# Shaping a minibinder for Competence protein F

How can one small protein satisfy both oily and polar surfaces? This site, on the phosphoribosyltransferase domain of Christensenella Competence protein F, combines a hydrophobic helix face with charged side chains and exposed backbone. All structures and outcomes here are model predictions, and experiments might disagree.

Target: MGKWNKFLQELLLGGKKCVYCGREIPYEDLFCEECAGKEEALRNKDGFAGGILYAYRYEDIVRTLIHQFKYNDMPRYSMFIAQRMAEFLADYEVNADGVTYVPIHKNRLKMRGYDQTELIANHLSTLLGVPCGDFLLRVRDTRPQYKLGACERQKNIRGAFSLREDANVEGRNLLLIDDIYTTGATVGECVRILADAGANVTAYTYSREFLKPEKKK

Starting binder, the first lead: MKVEEFLKYVKENFGKEALKEVVKEIEERGLENGTFKIDYLKDGKDMYRLTAFDSNDEVAFELDLPLKR

This is the structural model for those sequences.
Amino acid sequence: MGKWNKFLQELLLGGKKCVYCGREIPYEDLFCEECAGKEEALRNKDGFAGGILYAYRYEDIVRTLIHQFKYNDMPRYSMFIAQRMAEFLADYEVNADGVTYVPIHKNRLKMRGYDQTELIANHLSTLLGVPCGDFLLRVRDTRPQYKLGACERQKNIRGAFSLREDANVEGRNLLLIDDIYTTGATVGECVRILADAGANVTAYTYSREFLKPEKKK
Amino acid sequence: MKVEEFLKYVKENFGKEALKEVVKEIEERGLENGTFKIDYLKDGKDMYRLTAFDSNDEVAFELDLPLKR
């Protein structure tokens, strides 16, 4: 009883904390003003290239946000991520009549109750004013192995996805959503499947991981 | 999940007004030691179903809430 009342008091009176530094902030924000500046510094300056776009580098504060989103069960962060993606995309002329996403495996969906990438795609669909389609199925529960190189990851992902039997993508201009672009193996396989079915696909991720530059001396 | 984890999840994802409503329902029904779950309701509506279970594992209450903007 005293423990319960103390817990409730602290929970009800407490504010929102900045995801990166822990400073108290308004509920609607995820980062304080100072940390938001650090986020902005990670914004993609390379532009659109090769049918792939990303909004932010996967570093520091962006890595922290995605970790909280994916591993600490924070689905509301999908709204923040989608908002940033919509704001970033406004600088580009993307011809999309629909949004779709890289799906998780059904076993992970069963464990978690939702698909994080689906949540981002749904919010982005609303912000862009185009429908979100569920066109892909992840048929193998393949996960990145920390010890796998890029070539091994490519081989591991082959055959992991299929087009859903009732998918109608021919002639569609689709924006394919994912949270992190790394080697491009997963996104590339999904693009291939959709393109083979007749879609024009632009891959768009919230973040992209780059290898750290080696220091020259 | 148990009540403390559930209420933290509610605050973080659905906001303080939703938290107050959920706390009220829990206290009125004596569910401080209850079991809870949260399910995403598909079809692009961004709705979640919060379910509380009594000691007999029967549904005590449900709330359908959107993620807090």
């Amino acid at each position: 009883m005293g423990k319960w009342n103390k817990f409730l008091q602290e929970l009800l009176l407490g504010g929102k904390k900045c995801v990166y530094c822990g400073r108290e902030i308004p509920y609607e924000d995820l980062f304080c003003e100072e940390c938001a500046g650090k986020e902005e510094a990670l914004r993609n300056k390379d532009g659109f290239a090769g049918g792939i776009l990303y909004a932010y580098r996967y570093e520091d504060i962006v890595r922290t946000l995605i970790h909280q989103f994916k591993y600490n069960d924070m689905p509301r962060y999908s709204m923040f991520i989608a908002q940033r993606m919509a704001e970033f995309l406004a600088d580009y002329e993307v011809n999309a009549d629909g949004v779709t996403y890289v799906p998780i495996h059904k076993n992970r969906l069963k464990m978690r109750g939702y698909d994080q990438t689906e949540l981002i795609a749904n919010h982005l669909s609303t912000l862009l004013g185009v429908p979100c389609g569920d066109f892909l199925l992840r048929v193998r529960d393949t996960r990145p192995q920390y010890k796998l190189g890029a070539c091994e990851r490519q081989k591991n992902i082959r055959g992991a996805f299929s087009l859903r039997e009732d998918a109608n993508v021919e002639g569609r201009n689709l924006l394919l959503i994912d949270d992190i672009y790394t080697t491009g193996a997963t996104v590339g396989e999904c693009v291939r499947i959709l393109a083979d079915a007749g879609a024009n696909v632009t891959a768009y991720t919230y973040s992209r991981e780059f290898l750290k530059p080696e220091k020259k001396k | 999940m148990k009540v403390e984890e559930f209420l933290k999840y509610v605050k973080e994802n659905f906001g303080k007004e939703a938290l107050k409503e959920v706390v009220k329902e829990i206290e009125e029904r004596g569910l401080e030691n209850g079991t809870f779950k949260i399910d995403y309701l598909k079809d692009g509506k961004d709705m979640y179903r919060l379910t509380a279970f009594d000691s007999n594992d029967e549904v005590a209450f449900e709330l359908d809430l959107p993620l807090k903007r």

Mutations always refer to the binder.

## Round 1

Binder E4 touches target F7, K11 hydrogen-bonds to the target's backbone, and E12 forms a salt bridge with target K16. How does E4->S + K11->E + E12->D change binding?

Result: Predicted binding erodes sharply, and no reliable complex emerges. Charge reversal and shortened side chains may disrupt the polar network.

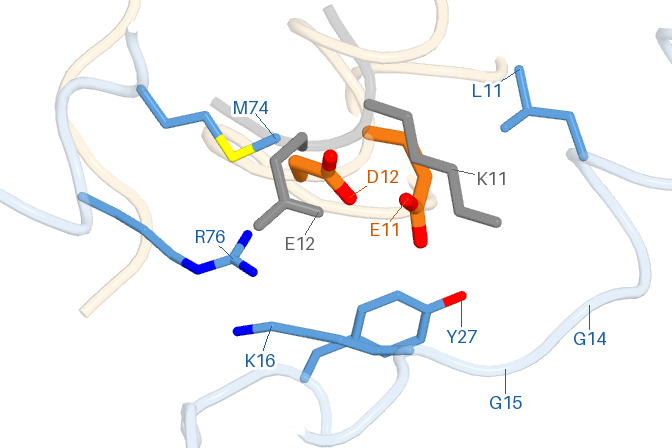
E12->D and K11->E near target L11, G14, K16 and Y27, with old side chains gray, new ones orange and target residues blue. The close-ups each come from a single predicted structure, whose polar contacts are dashed; the text counts only contacts that most of the models share.

## Round 2

Binder E12 pairs with target K16, the binder's own K16 bonds to target L12 and G14, and K68 meets target Y27. What does E12->D + K16->H + K68->R do to affinity?

Result: It greatly reduces predicted affinity, leaving the placement uncertain. Aspartate at 12 is again a suspect, perhaps lacking reach.

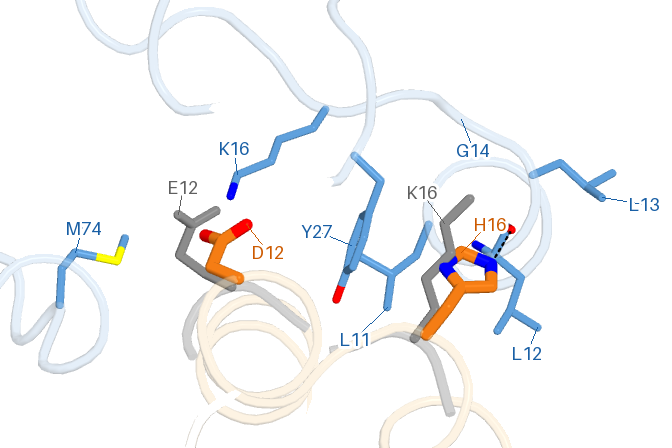
E12->D and K16->H near target L12, G14, K16 and Y27.

## Round 3

Binder E4 contacts target F7, E12 bonds to target K16 and Y77, and Y40 lies against target Y114 and L119. Does E4->D + E12->Y + Y40->A make the binder less effective?

Result: Yes, it is predicted to be less effective. D4 keeps its contact, but Y12 forfeits the salt bridge and A40 has only a backbone bond to target G113. Either loss could matter.

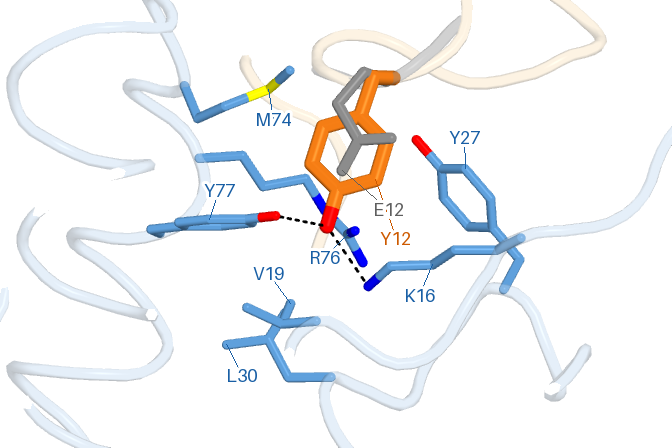
E12->Y near target K16, Y27, M74 and Y77.

## Round 4

Binder E32 touches target W4, and Y48 touches target P75. How does E32->M + Y48->F affect binding?

Result: It boosts predicted binding and becomes the current lead. M32 stays against target W4, while F48 adds target Y114 and L119. Shedding a charge and a hydroxyl probably suits these oily surfaces.

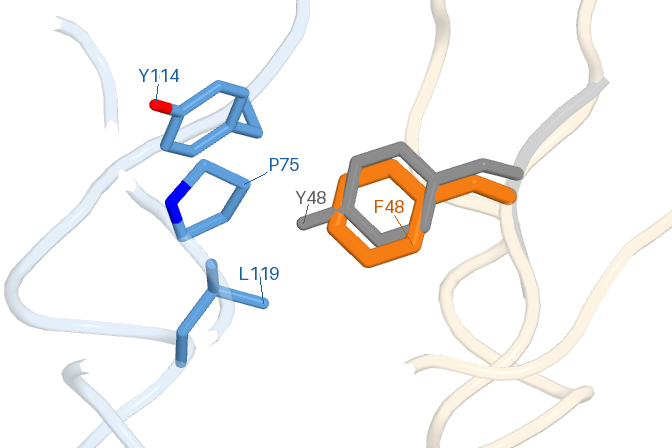
Y48->F near target P75, Y114 and L119.

## Round 5

Binder L7 rests against target W4 and F7, while E27 hydrogen-bonds to that tryptophan. What does L7->E + E27->Y do to affinity?

Result: Predicted affinity falls steeply, with no dependable binding arrangement. Burying a charge between aromatic rings is probably costly.

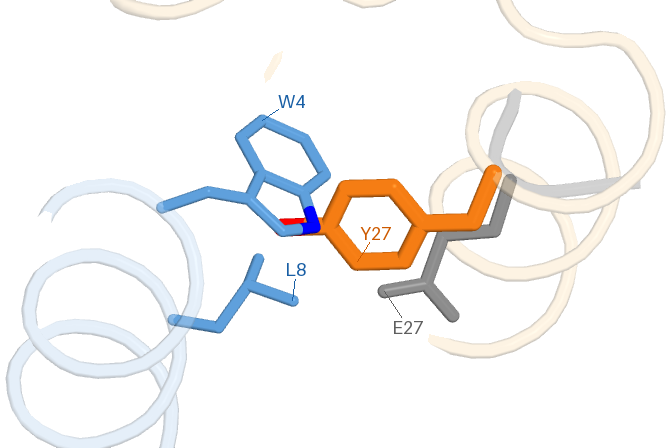
E27->Y, laid onto the earlier design's pose, near target W4 and L8.

## Round 6

Binder F14 grazes target Y27, and V23 contacts target L8. Does F14->Y + V23->F weaken the binder?

Result: Yes, it is predicted to be far weaker and cannot be placed reliably. A ring at 23 may crowd the target helix.

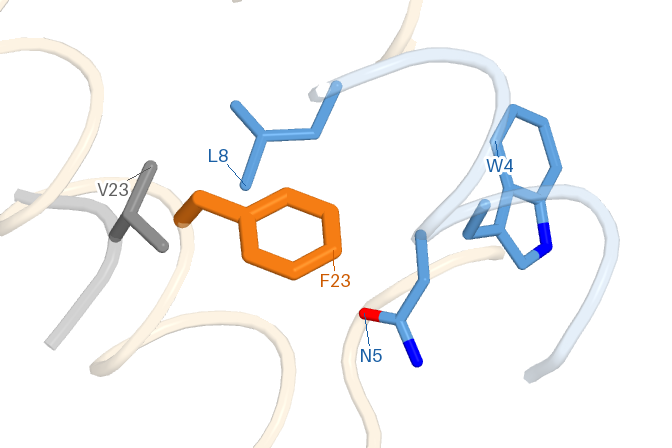
V23->F near target W4, N5 and L8.

## Round 7

Binder N13 nestles against target P75 and bonds to the backbone of target R76, while D46 bonds to target H123. How does N13->K + D46->Y change binding?

Result: It severely erodes predicted binding. K13 reaches target N72 and D73, Y46 switches to target E118, and binder E12 loses its salt bridge. The longer lysine may displace its neighbors.

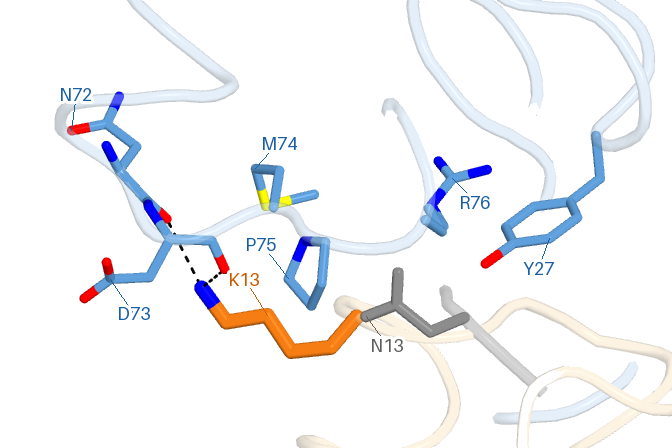
N13->K near target N72, D73, P75 and R76.

## Round 8

Binder E4 meets target F7, N13 meets target P75 and R76, and L19 meets target L11 and L12. What happens to affinity with E4->M + N13->R + L19->W?

Result: Predicted affinity drops sharply, and no trustworthy complex forms. Extra bulk at 13 or 19 may not fit.

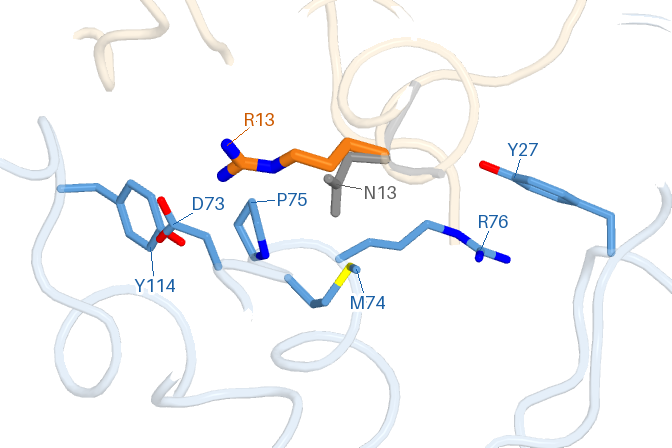
N13->R, laid onto the earlier design's pose, near target D73, P75 and R76.

## Round 9

Binder E4 touches target F7, and F48 lies among target P75, Y114 and L119. Does E4->Y + F48->W make the binder less effective?

Result: No, it is predicted to be about equally effective, so the current lead stays. Y4 adds target K3 and W4, and W48 keeps the same partners. Larger rings seem tolerated here without helping.

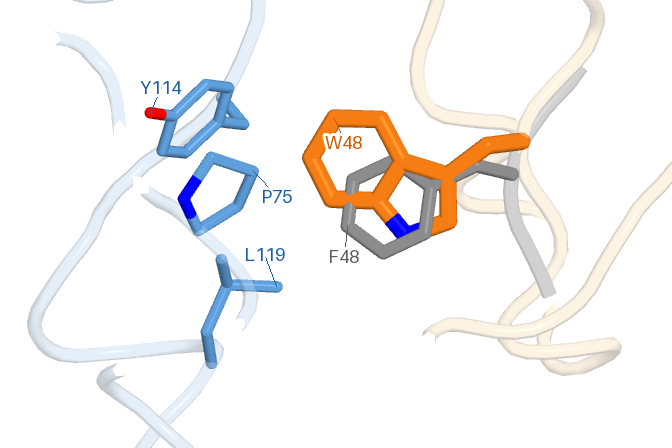
F48->W near target P75, Y114 and L119.

## Round 10

Binder L7 contacts target W4 and F7, and D46 bonds to target H123. How does L7->M + D46->Q affect binding?

Result: It erodes predicted binding. M7 adds target L8 and L11, and Q46 adds target N122 and T126, so the contacts do not explain the decline.

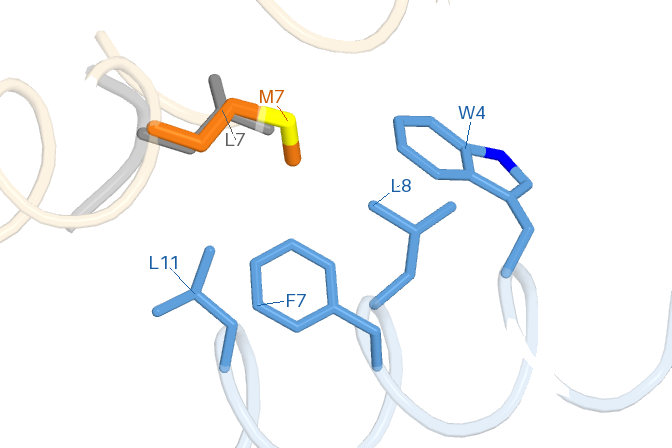
L7->M near target W4, F7, L8 and L11.

## Round 11

Binder V23 touches target L8, D39 has no consistent partner, and K68 meets target Y27 and R76. What does V23->I + D39->S + K68->A do to affinity?

Result: It raises predicted affinity, and all three mutations carry forward. I23 also reaches target L12, S39 brushes target G113, and A68 retains target Y27. Slightly fuller packing, or less positive charge near target R76, may help.

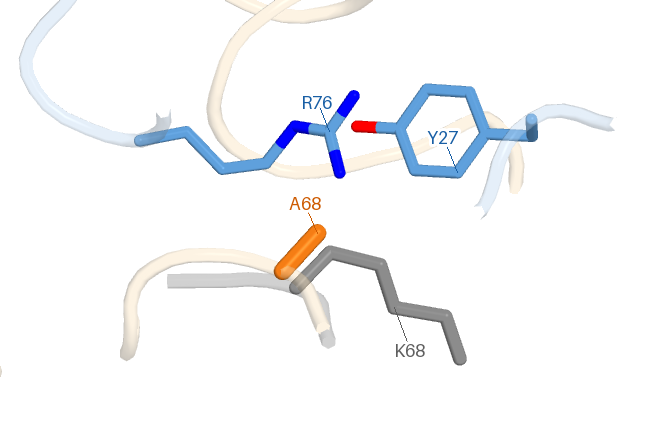
K68->A near target Y27 and R76.

## Round 12

Binder N13 sits against target M74, P75 and R76, E27 bonds to target W4, and A68 touches target Y27. Does N13->D + E27->K + A68->K weaken the binder?

Result: Yes, modelled binding weakens. D13 stops packing against target R76, K27 loses the tryptophan hydrogen bond, and K68 regains a backbone bond to target R76. Lysine's inability to accept a hydrogen bond at 27 may contribute.

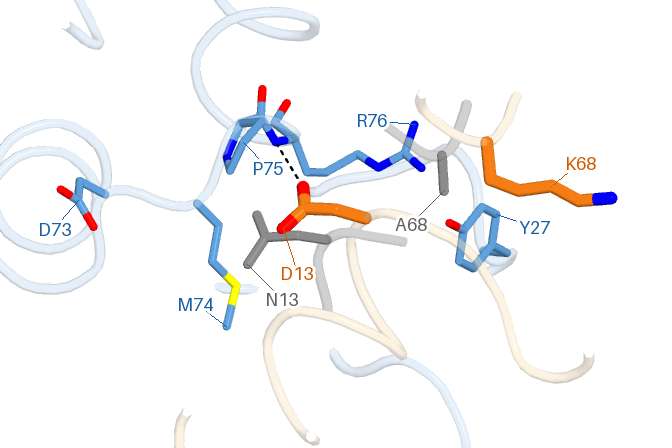
N13->D and A68->K near target Y27, D73, P75 and R76.

## Round 13

Binder K20 contacts target L12, M32 contacts target W4, and Y40 spans target Y114, E118 and L119 while bonding to target N122. How does K20->F + M32->W + Y40->L change binding?

Result: Predicted binding erodes. F20 keeps target L12 and W32 adds target L8, but L40 loses target E118 and N122. Tyrosine's ring and hydroxyl are probably missed.

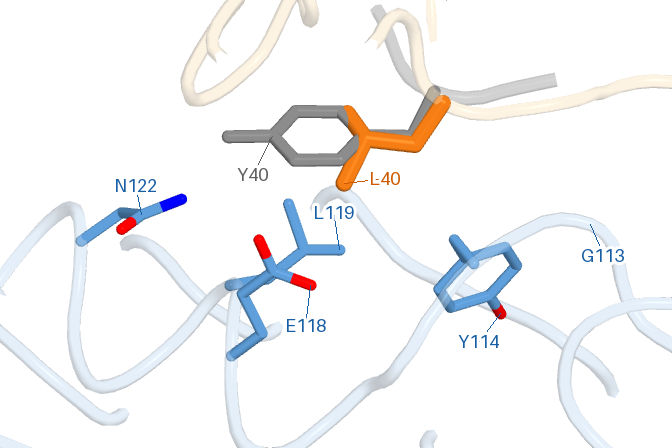
Y40->L near target Y114, E118, L119 and N122.

## Round 14

Binder Y9 touches target D73 and P75, while V59 makes no lasting target contact. What does Y9->N + V59->F do to affinity?

Result: It raises predicted affinity, giving a new current lead. N9 only skims target N72 and D73, and F59 stays off the interface, but binder N13 gains a bond to the backbone of target D73. The smaller residue may let that loop settle closer.

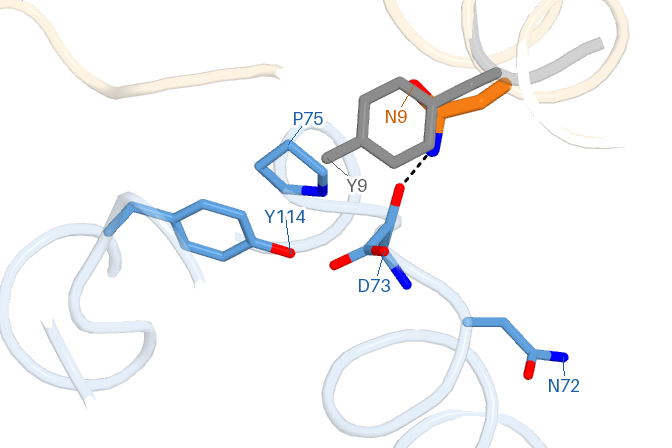
Y9->N near target N72, D73 and P75.

## Round 15

Binder M32 rests against target W4, and S39 brushes target G113. Does M32->Q + S39->D make the binder less effective?

Result: No, predicted binding is about the same, and the current lead stands. Q32 and D39 keep those partners, suggesting that both positions are permissive.

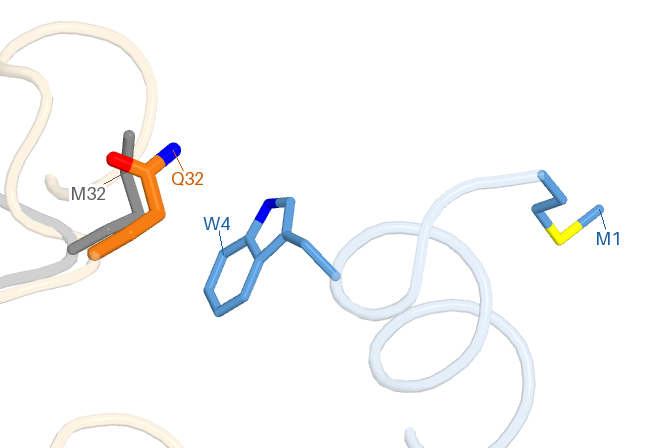
M32->Q near target M1 and W4.

## What does this target want?

The best design comes from round 14 and is predicted to bind far better than the start. It carries Y9->N + V23->I + E32->M + D39->S + Y48->F + V59->F + K68->A.

Final binder: MKVEEFLKNVKENFGKEALKEVIKEIEERGLMNGTFKISYLKDGKDMFRLTAFDSNDEFAFELDLPLAR

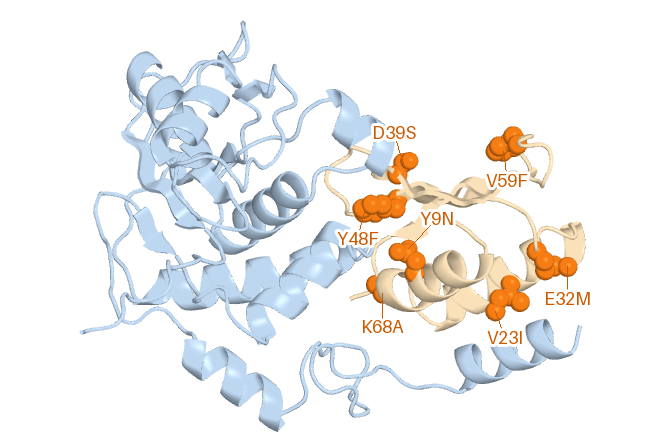
The final complex, with the target pale blue, the binder pale orange and side chains changed from the start as orange spheres.

Because mutations came in groups, each position's role is an inference. Against the target's W4, F7, L8, L11 and L12, the predictions favor aliphatic side chains at binder 7, 19 and 23, with E27 accepting a hydrogen bond from the tryptophan. Along the target's loops, they favor binder K11, E12 and N13 for polar bonds, with compact residues at 9 and 68. Near target Y114 and L119, they favor tyrosine at binder 40 and a hydrophobic ring at 48.

They argue against charge at binder 7, bulky rings at 19 or 23, and replacing E12, N13 or Y40. Extra contacts alone do not ensure better predicted binding.